Biochemist: An exposed tryptophan on a helix is the most distinctive feature of this site, which also carries several lysines. The target is a TfoX C-terminal domain-containing protein from Bacteria, and the binder is a 75-residue minibinder.

Target: MHDELLSLRNLGKTSVQWLHASGIHTAADLRRLGAVSSYRAVKSRGFGASKVLLYAIEGALRDVPWQQLPAPLKEQLNRSLSDERDN
Starting binder: SRAAYDRVARLFEAEGHLPPDNVRIVVPDFAGEPDLAEYSDEELVRQYADVAGLDAPAIRSLRRLFRALRRVAAQ

Co-folded model of the target and the binder:
């Protein structure tokens, strides 16, 4: 099976399964939502996603290894996550 | 403390089973993140292995690294 998300850097079988189960199926979906909203969707479905998934998605969108994300960017992502308003 | 985290990082880098970039990136981020309280070591290992593509020796080393980091965080 060809899976567009599996072709992205950083993403593996588990992370891709969680994204599909959360309604996120393509690179376009992931780019439209961004890393914070995508991670939030996975967490809201009850999956036990840690912050490594948040960073993995951001790196996938930038086509860089998540391990190389600058610390200020990771801080910004975490601040955006904390500022979420639930509906 | 920072010095204790740096000591742990150097030990696991010297061991050679976990790629050095993963140790250096994991150790600083893990020490600054609340994930230690939320997830078990096995949950964290599975997630890091998924996104990092680690082999079996690296996964074993990562498990030991999280255990060491928890000891430092408990001090």
């Amino acid at each position: 099976m060809h899976d567009e998300l599996l072709s992205l850097r950083n993403l593996g079988k588990t992370s891709v399964q969680w994204l599909h189960a959360s309604g996120i199926h393509t690179a376009a979906d992931l780019r439209r939502l961004g890393a914070v909203s995508s991670y939030r969707a996975v967490k809201s479905r009850g999956f036990g996603a840690s912050k490594v998934l948040l960073y993995a998605i951001e790196g996938a969108l930038r086509d860089v290894p998540w391990q190389q994300l600058p610390a200020p960017l990771k801080e910004q992502l975490n601040r955006s996550l904390s500022d979420e308003r639930d509906n | 403390s920072r010095a204790a985290y740096d000591r742990v990082a150097r030990l696991f880098e010297a061991e050679g089973h976990l790629p050095p970039d993963n140790v250096r990136i994991v150790v600083p981020d893990f020490a600054g993140e609340p994930d230690l309280a939320e997830y078990s070591d096995e949950e964290l290992v599975r997630q890091y292995a998924d996104v990092a593509g680690l082999d079996a020796p690296a996964i074993r080393s990562l498990r030991r690294l999280f255990r060491a980091l928890r000891r430092v965080a408990a001090q």

That tryptophan is the target's Trp66. How does the starting binder sit against it?

Structural biologist: The model settles on no pose for it, so what its residues touch is unknown. Everything here is predicted: computation, not measurement, judges whether a mutation helps, harms or leaves binding alone. Whether any design really binds is an open question.

Biochemist: Then the starting design is the baseline. Take histidine in place of Leu44, on the binder's helix 4. The leucine's contacts can't be assigned.

Structural biologist: Predicted affinity falls, and the baseline stays. The histidine has no settled pose either. Perhaps the position suits a compact, greasy side chain, which histidine is not.

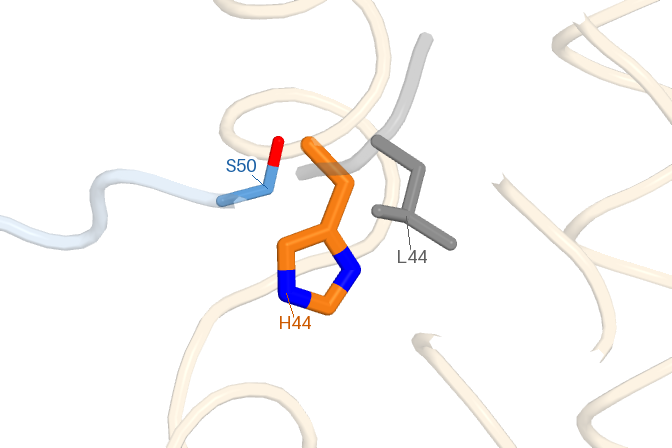
Histidine (orange) in place of Leu44 (gray) on the binder, with the target's Ser50 in blue. Dashes in these pictures mark polar contacts in a single prediction; the discussion ignores those that don't recur across predictions.

Biochemist: Next, leucine in place of Tyr39, in the loop before helix 4. Again, the old contacts are unknown.

Structural biologist: With this variant, predicted affinity decreases, so Tyr39 is kept. No reliable contacts appear for the leucine. It lacks both the aromatic ring and the hydroxyl, and either loss could matter.

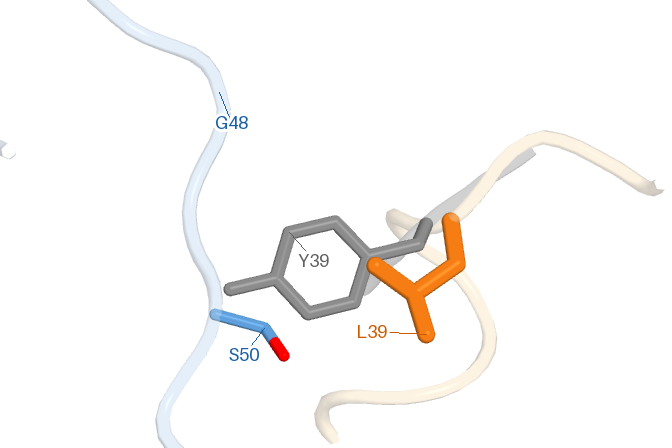
Leucine in place of the binder's Tyr39, the old binder laid onto the new pose, with the target's Gly48 and Ser50.

Biochemist: On helix 2, consider tyrosine in place of Asp29. It swaps a small acid for a large aromatic, though the acid's partner, if any, can't be seen.

Structural biologist: The baseline survives this one too: predicted affinity falls. The tyrosine's placement is uncertain. A likely reason is the lost negative charge, since the target's site has several lysines.

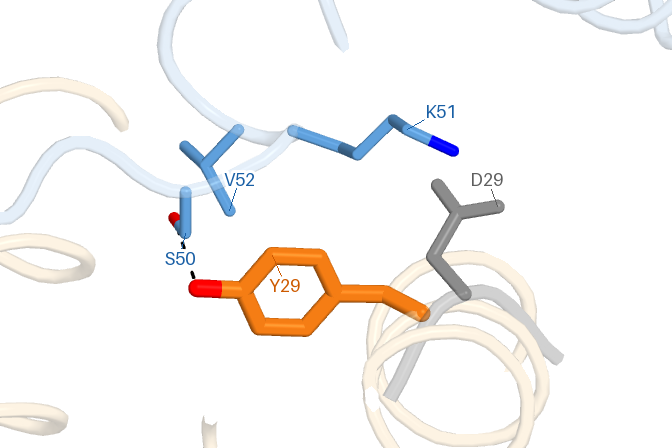
Tyrosine in place of the binder's Asp29, the old binder laid onto the new pose, with the target's Ser50, Lys51 and Val52.

Biochemist: A gentler change is asparagine in place of Asp35, on helix 3. The size barely changes, but the charge goes. Nothing is known of what Asp35 touches.

Structural biologist: Predicted affinity decreases, and Asp35 remains. The new residue's contacts stay unresolved, but since charge is the main difference, the acid itself probably matters.

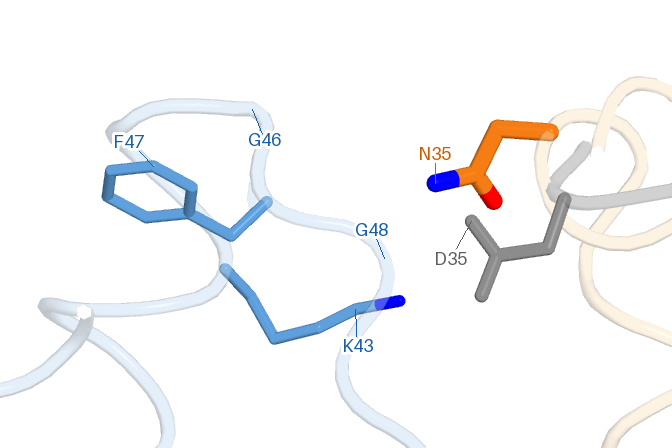
Asparagine in place of the binder's Asp35, the old binder laid onto the new pose, with the target's Lys43, Gly46, Phe47 and Gly48.

Biochemist: Back to Leu44, whose surroundings are still undefined. What about phenylalanine there, which stays greasy but adds a ring?

Structural biologist: It also loses to the baseline, as predicted affinity falls. No dependable pose explains it. Greasiness alone seems not to be enough; phenylalanine may simply be too bulky.

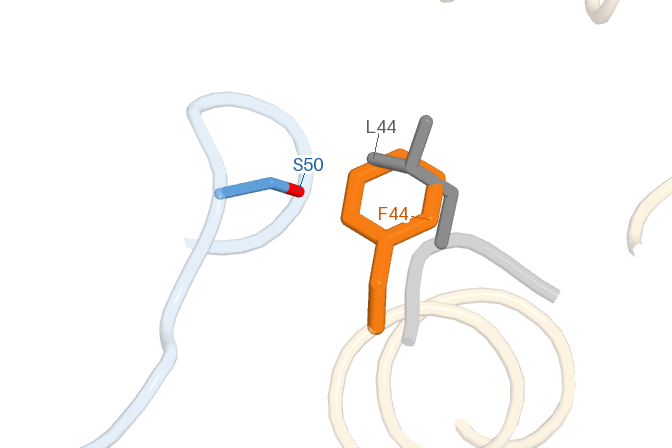
Phenylalanine in place of the binder's Leu44, with the target's Ser50.

Biochemist: Further along helix 4, try valine in place of Ala52. Both are small and hydrophobic, and the alanine's contacts are undetermined.

Structural biologist: Predicted affinity decreases, so the alanine stays. The valine's contacts can't be read either. It is only a little larger than alanine, and that extra bulk may earn no useful contact.

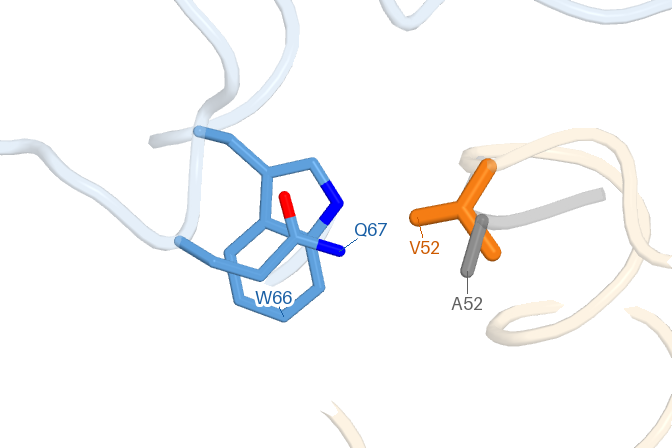
Valine in place of the binder's Ala52, with the target's Trp66 and Gln67.

Biochemist: Now glycine in place of Gln47, on the same helix. This removes the whole side chain, whatever it was touching.

Structural biologist: Predicted affinity falls, and the baseline is unchanged. The model offers no firm pose. Glycine has no amide to form hydrogen bonds, which is a plausible cause; it also makes a helix more flexible.

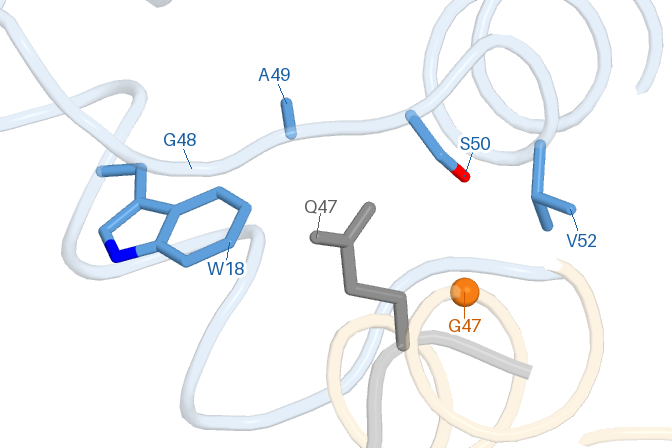
Glycine in place of the binder's Gln47, with the target's Trp18, Gly48, Ala49, Ser50 and Val52.

Biochemist: Aspartate in place of Glu38, on helix 3, keeps the charge and shortens the side chain. The glutamate's contacts are likewise unknown.

Structural biologist: Predicted affinity holds about level, so the mutation isn't carried forward. The pose remains unsettled. Charge is preserved, which may be why so little changes.

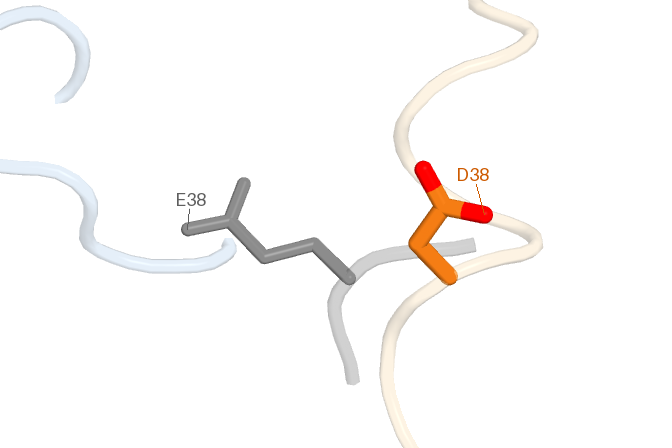
Aspartate in place of the binder's Glu38, the old binder laid onto the new pose, with no target residue close enough to draw.

Biochemist: What of phenylalanine in place of Val51, on helix 4? A small hydrophobic residue, its contacts not yet defined, becomes a large aromatic one.

Structural biologist: This variant does worse than the baseline: predicted affinity decreases. Where the ring goes is unclear, but its size is the obvious suspect.

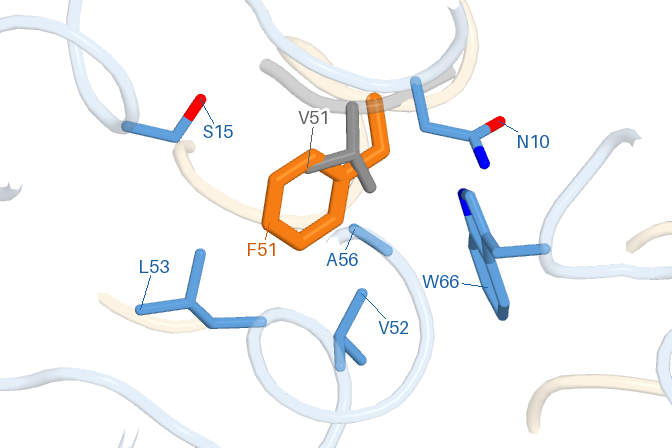
Phenylalanine in place of the binder's Val51, with the target's Asn10, Ser15, Val52, Leu53, Ala56 and Trp66.

Biochemist: Phenylalanine in place of Tyr48, also on helix 4, removes just one hydroxyl. What the tyrosine meets is still unknown.

Structural biologist: Even so, predicted affinity falls, and Tyr48 is retained. That points to the hydroxyl, the only group removed, but without a trusted pose its role can't be named.

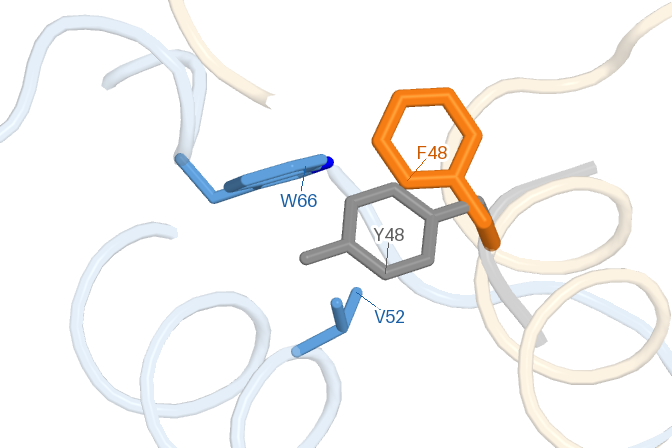
Phenylalanine in place of the binder's Tyr48, with the target's Val52 and Trp66.

Biochemist: Return to Asp35, its contacts still unseen, and put serine there: smaller, polar and uncharged.

Structural biologist: Predicted affinity decreases again, and the baseline holds. The serine has no clear placement. Like asparagine, it lacks the negative charge, so the same inference fits both.

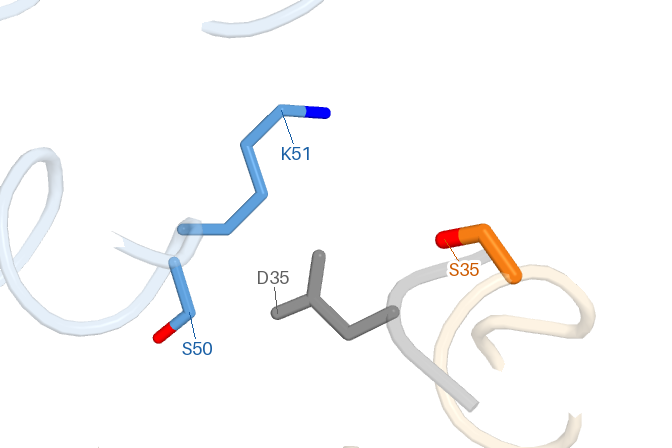
Serine in place of the binder's Asp35, with the target's Ser50 and Lys51.

Biochemist: Ala52 again, with methionine this time: long, flexible and hydrophobic. The alanine's own contacts remain undefined.

Structural biologist: Predicted affinity rises, and this variant becomes the baseline. A usable pose now emerges, with Met52 lying against the target's Trp66. Its greasy length probably suits that broad aromatic surface.

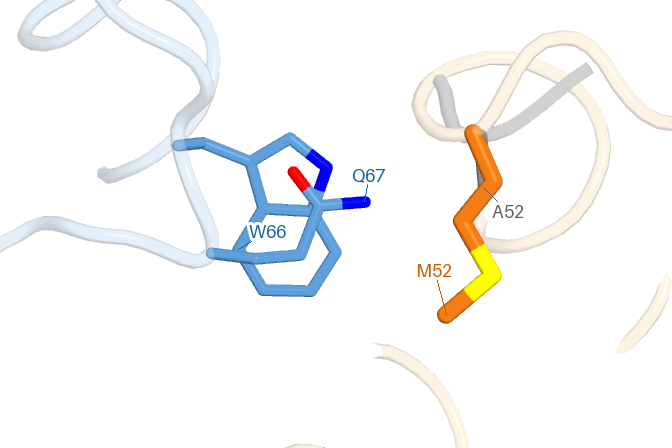
Methionine in place of the binder's Ala52, with the target's Trp66 and Gln67.

Biochemist: With Met52 in place, consider alanine for Gln47. What does the glutamine do in this pose?

Structural biologist: Its side chain sits against the target's Trp18 and Ala49, and hydrogen-bonds to the backbone of Gly48 and Ser50 and to the side chain of Ser50. With alanine, predicted affinity falls sharply, and the model loses its settled pose. Alanine can't replace those hydrogen bonds, which likely accounts for much of the drop. The baseline keeps Gln47.

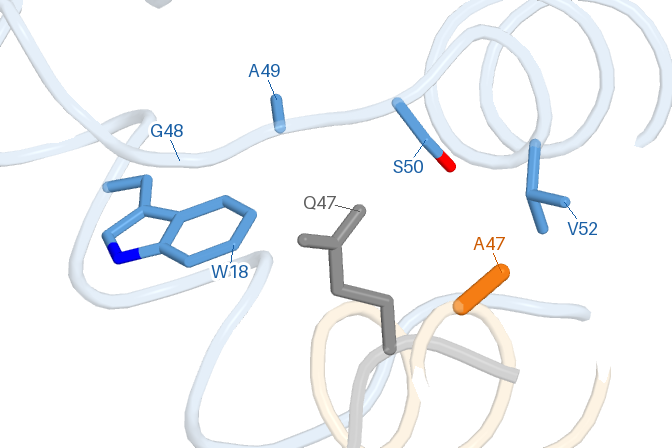
Alanine in place of the binder's Gln47, with the target's Trp18, Gly48, Ala49, Ser50 and Val52.

Biochemist: Now serine in place of Ile25, on helix 2. The isoleucine rests against the target's Trp66 and Gln67, so this swaps a greasy contact for a small polar one.

Structural biologist: Predicted affinity increases by a large margin, and Ser25 joins Met52 in the baseline. The serine touches the same two residues, so the contact list doesn't explain the size of the gain. A polar residue may be better suited to the edge of the site, beside Gln67.

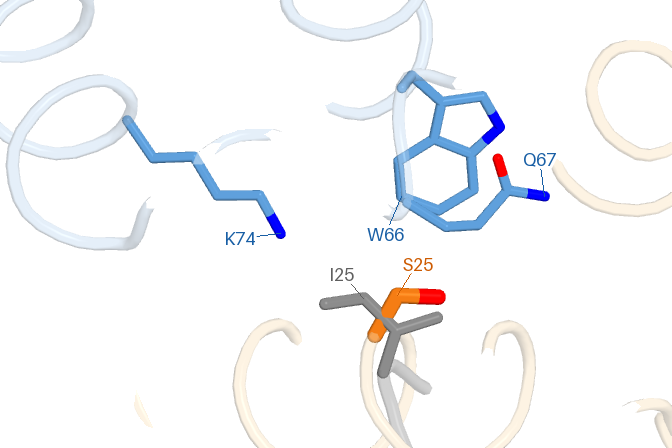
Serine in place of the binder's Ile25, with the target's Trp66, Gln67 and Lys74.

Biochemist: Does alanine in place of Gln47 fare differently now that Ser25 is present? The glutamine still packs against Trp18 and keeps its hydrogen bonds to Gly48 and Ser50.

Structural biologist: No. There is again a steep fall in predicted affinity, and no pose can be trusted. The repeat supports the same inference: the amide is hard to do without. Gln47 stays.

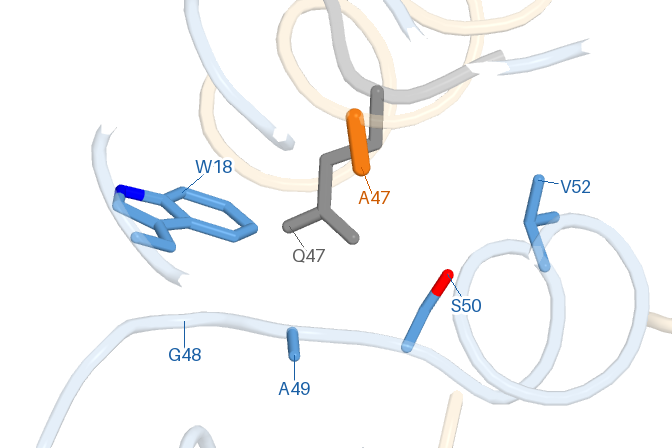
Alanine in place of the binder's Gln47 on the Ser25 baseline, with the target's Trp18, Gly48, Ala49, Ser50 and Val52.

Biochemist: Try histidine in place of Val51. The valine nestles against the target's Val52, Ala56 and Trp66, while its backbone hydrogen-bonds to Trp66.

Structural biologist: Predicted affinity decreases, so the valine stays. Yet histidine keeps those contacts, adds Leu53, and its side chain hydrogen-bonds to the backbone of Asn10. Elsewhere, Ser25 gains a hydrogen bond to the backbone of Gln67, while Tyr39 exchanges one with Lys43 for one with the backbone of Gly48. More contacts don't mean a better prediction; a larger, more polar side chain may fit poorly among hydrophobic neighbours.

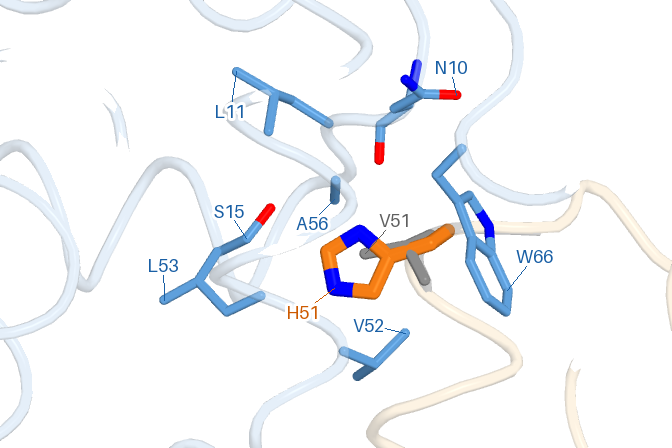
Histidine in place of the binder's Val51, with the target's Asn10, Leu11, Ser15, Val52, Leu53, Ala56 and Trp66.

Biochemist: On helix 2, what about asparagine in place of Pro28? The proline has no steady contact with the target.

Structural biologist: Predicted affinity rises, and Asn28 enters the baseline, though it doesn't touch the target steadily either. Ser25 now hydrogen-bonds to the backbone of Gln67, Glu33 reaches Tyr55, and Tyr39 loses its bond to Lys43. The Ser25 and Tyr39 changes also accompany the weaker His51 variant, so they don't explain the gain. An effect on the binder's own shape is possible, but unproven.

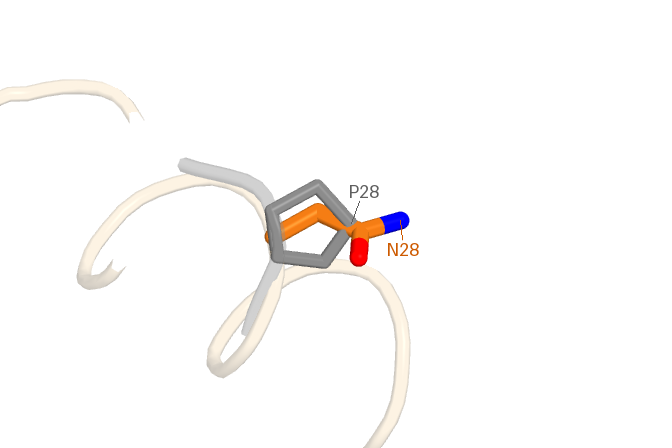
Asparagine in place of the binder's Pro28, with no target residue close enough to draw.

Biochemist: Asp29 now has a visible partner, a salt bridge with the target's Lys74. Would glutamate, one carbon longer with the same charge, do as well?

Structural biologist: It doesn't: predicted affinity falls, and Asp29 remains. Glutamate keeps the salt bridge and even gains contact with Tyr55 and Trp66, so the contacts don't account for the loss. The shorter acid may simply fit better.

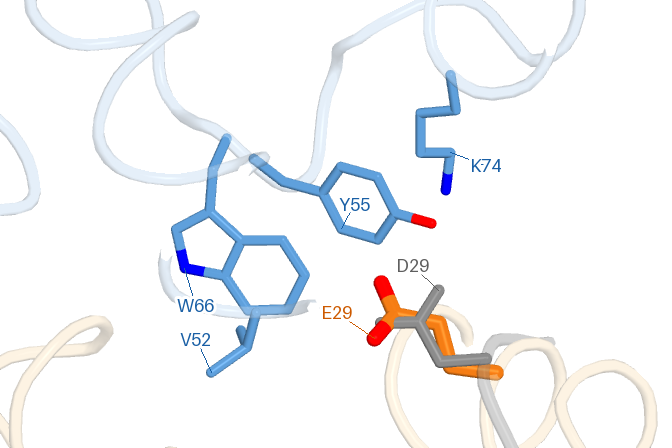
Glutamate in place of the binder's Asp29, with the target's Val52, Tyr55, Trp66 and Lys74.

Biochemist: And arginine in place of Met52, which lies against Trp66? It is also long and flexible, but positively charged.

Structural biologist: Predicted affinity drops steeply, and the settled pose disappears. Length isn't sufficient here; the charge is probably unwelcome in a site with several lysines. The baseline keeps Met52.

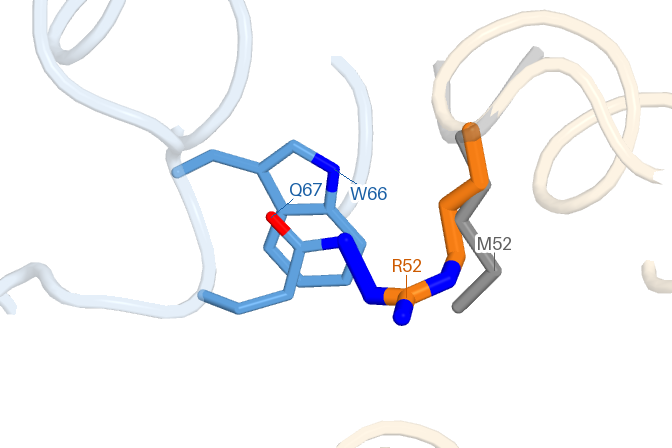
Arginine in place of the binder's Met52, with the target's Trp66 and Gln67.

Biochemist: Which design stands as the best overall?

Structural biologist: The one carrying Ser25, Asn28 and Met52, with a predicted affinity far above that of the starting design and a confidently modelled interface.

Final binder: SRAAYDRVARLFEAEGHLPPDNVRSVVNDFAGEPDLAEYSDEELVRQYADVMGLDAPAIRSLRRLFRALRRVAAQ

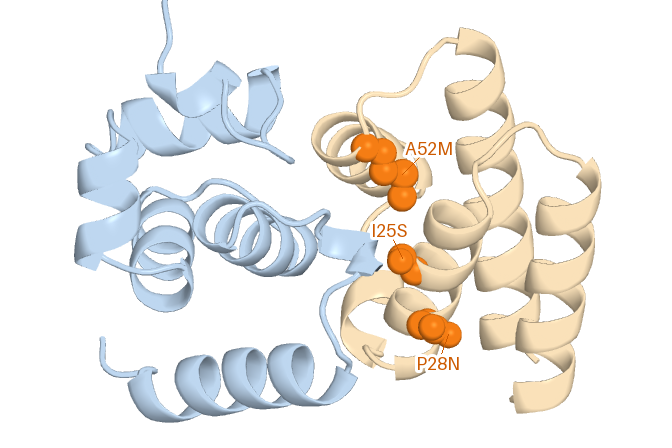
The whole final complex, target pale blue and binder pale orange, with the side chains that differ from the start as orange spheres.

Biochemist: So what does this target want from a binder?

Structural biologist: The predictions favor a helix 4 that covers Trp66 and reaches the loop around Gly48. Position 52 wants a long, uncharged, greasy side chain: methionine beats alanine, while valine and arginine fail. Position 51 wants a small hydrophobe, not an aromatic ring. Position 47 needs glutamine's hydrogen-bonding amide, and position 48 favors tyrosine over phenylalanine. Asp50 hydrogen-bonds to the backbone of Gly12 through Ser15, but no mutation tests it.

On helix 2, serine suits position 25, and a short acid at 29 pairs with Lys74. Tyr39 in the loop is preferred to leucine. Leu44, Asp35 and Asn28 also matter in the predictions, yet none touches the target steadily in the final pose, so their roles remain unclear.

Avoid positive charge against Trp66, bulky rings at 51, and trimming Gln47. And don't judge a variant by its number of contacts: His51 and Glu29 both gain some, and both are predicted to bind less well.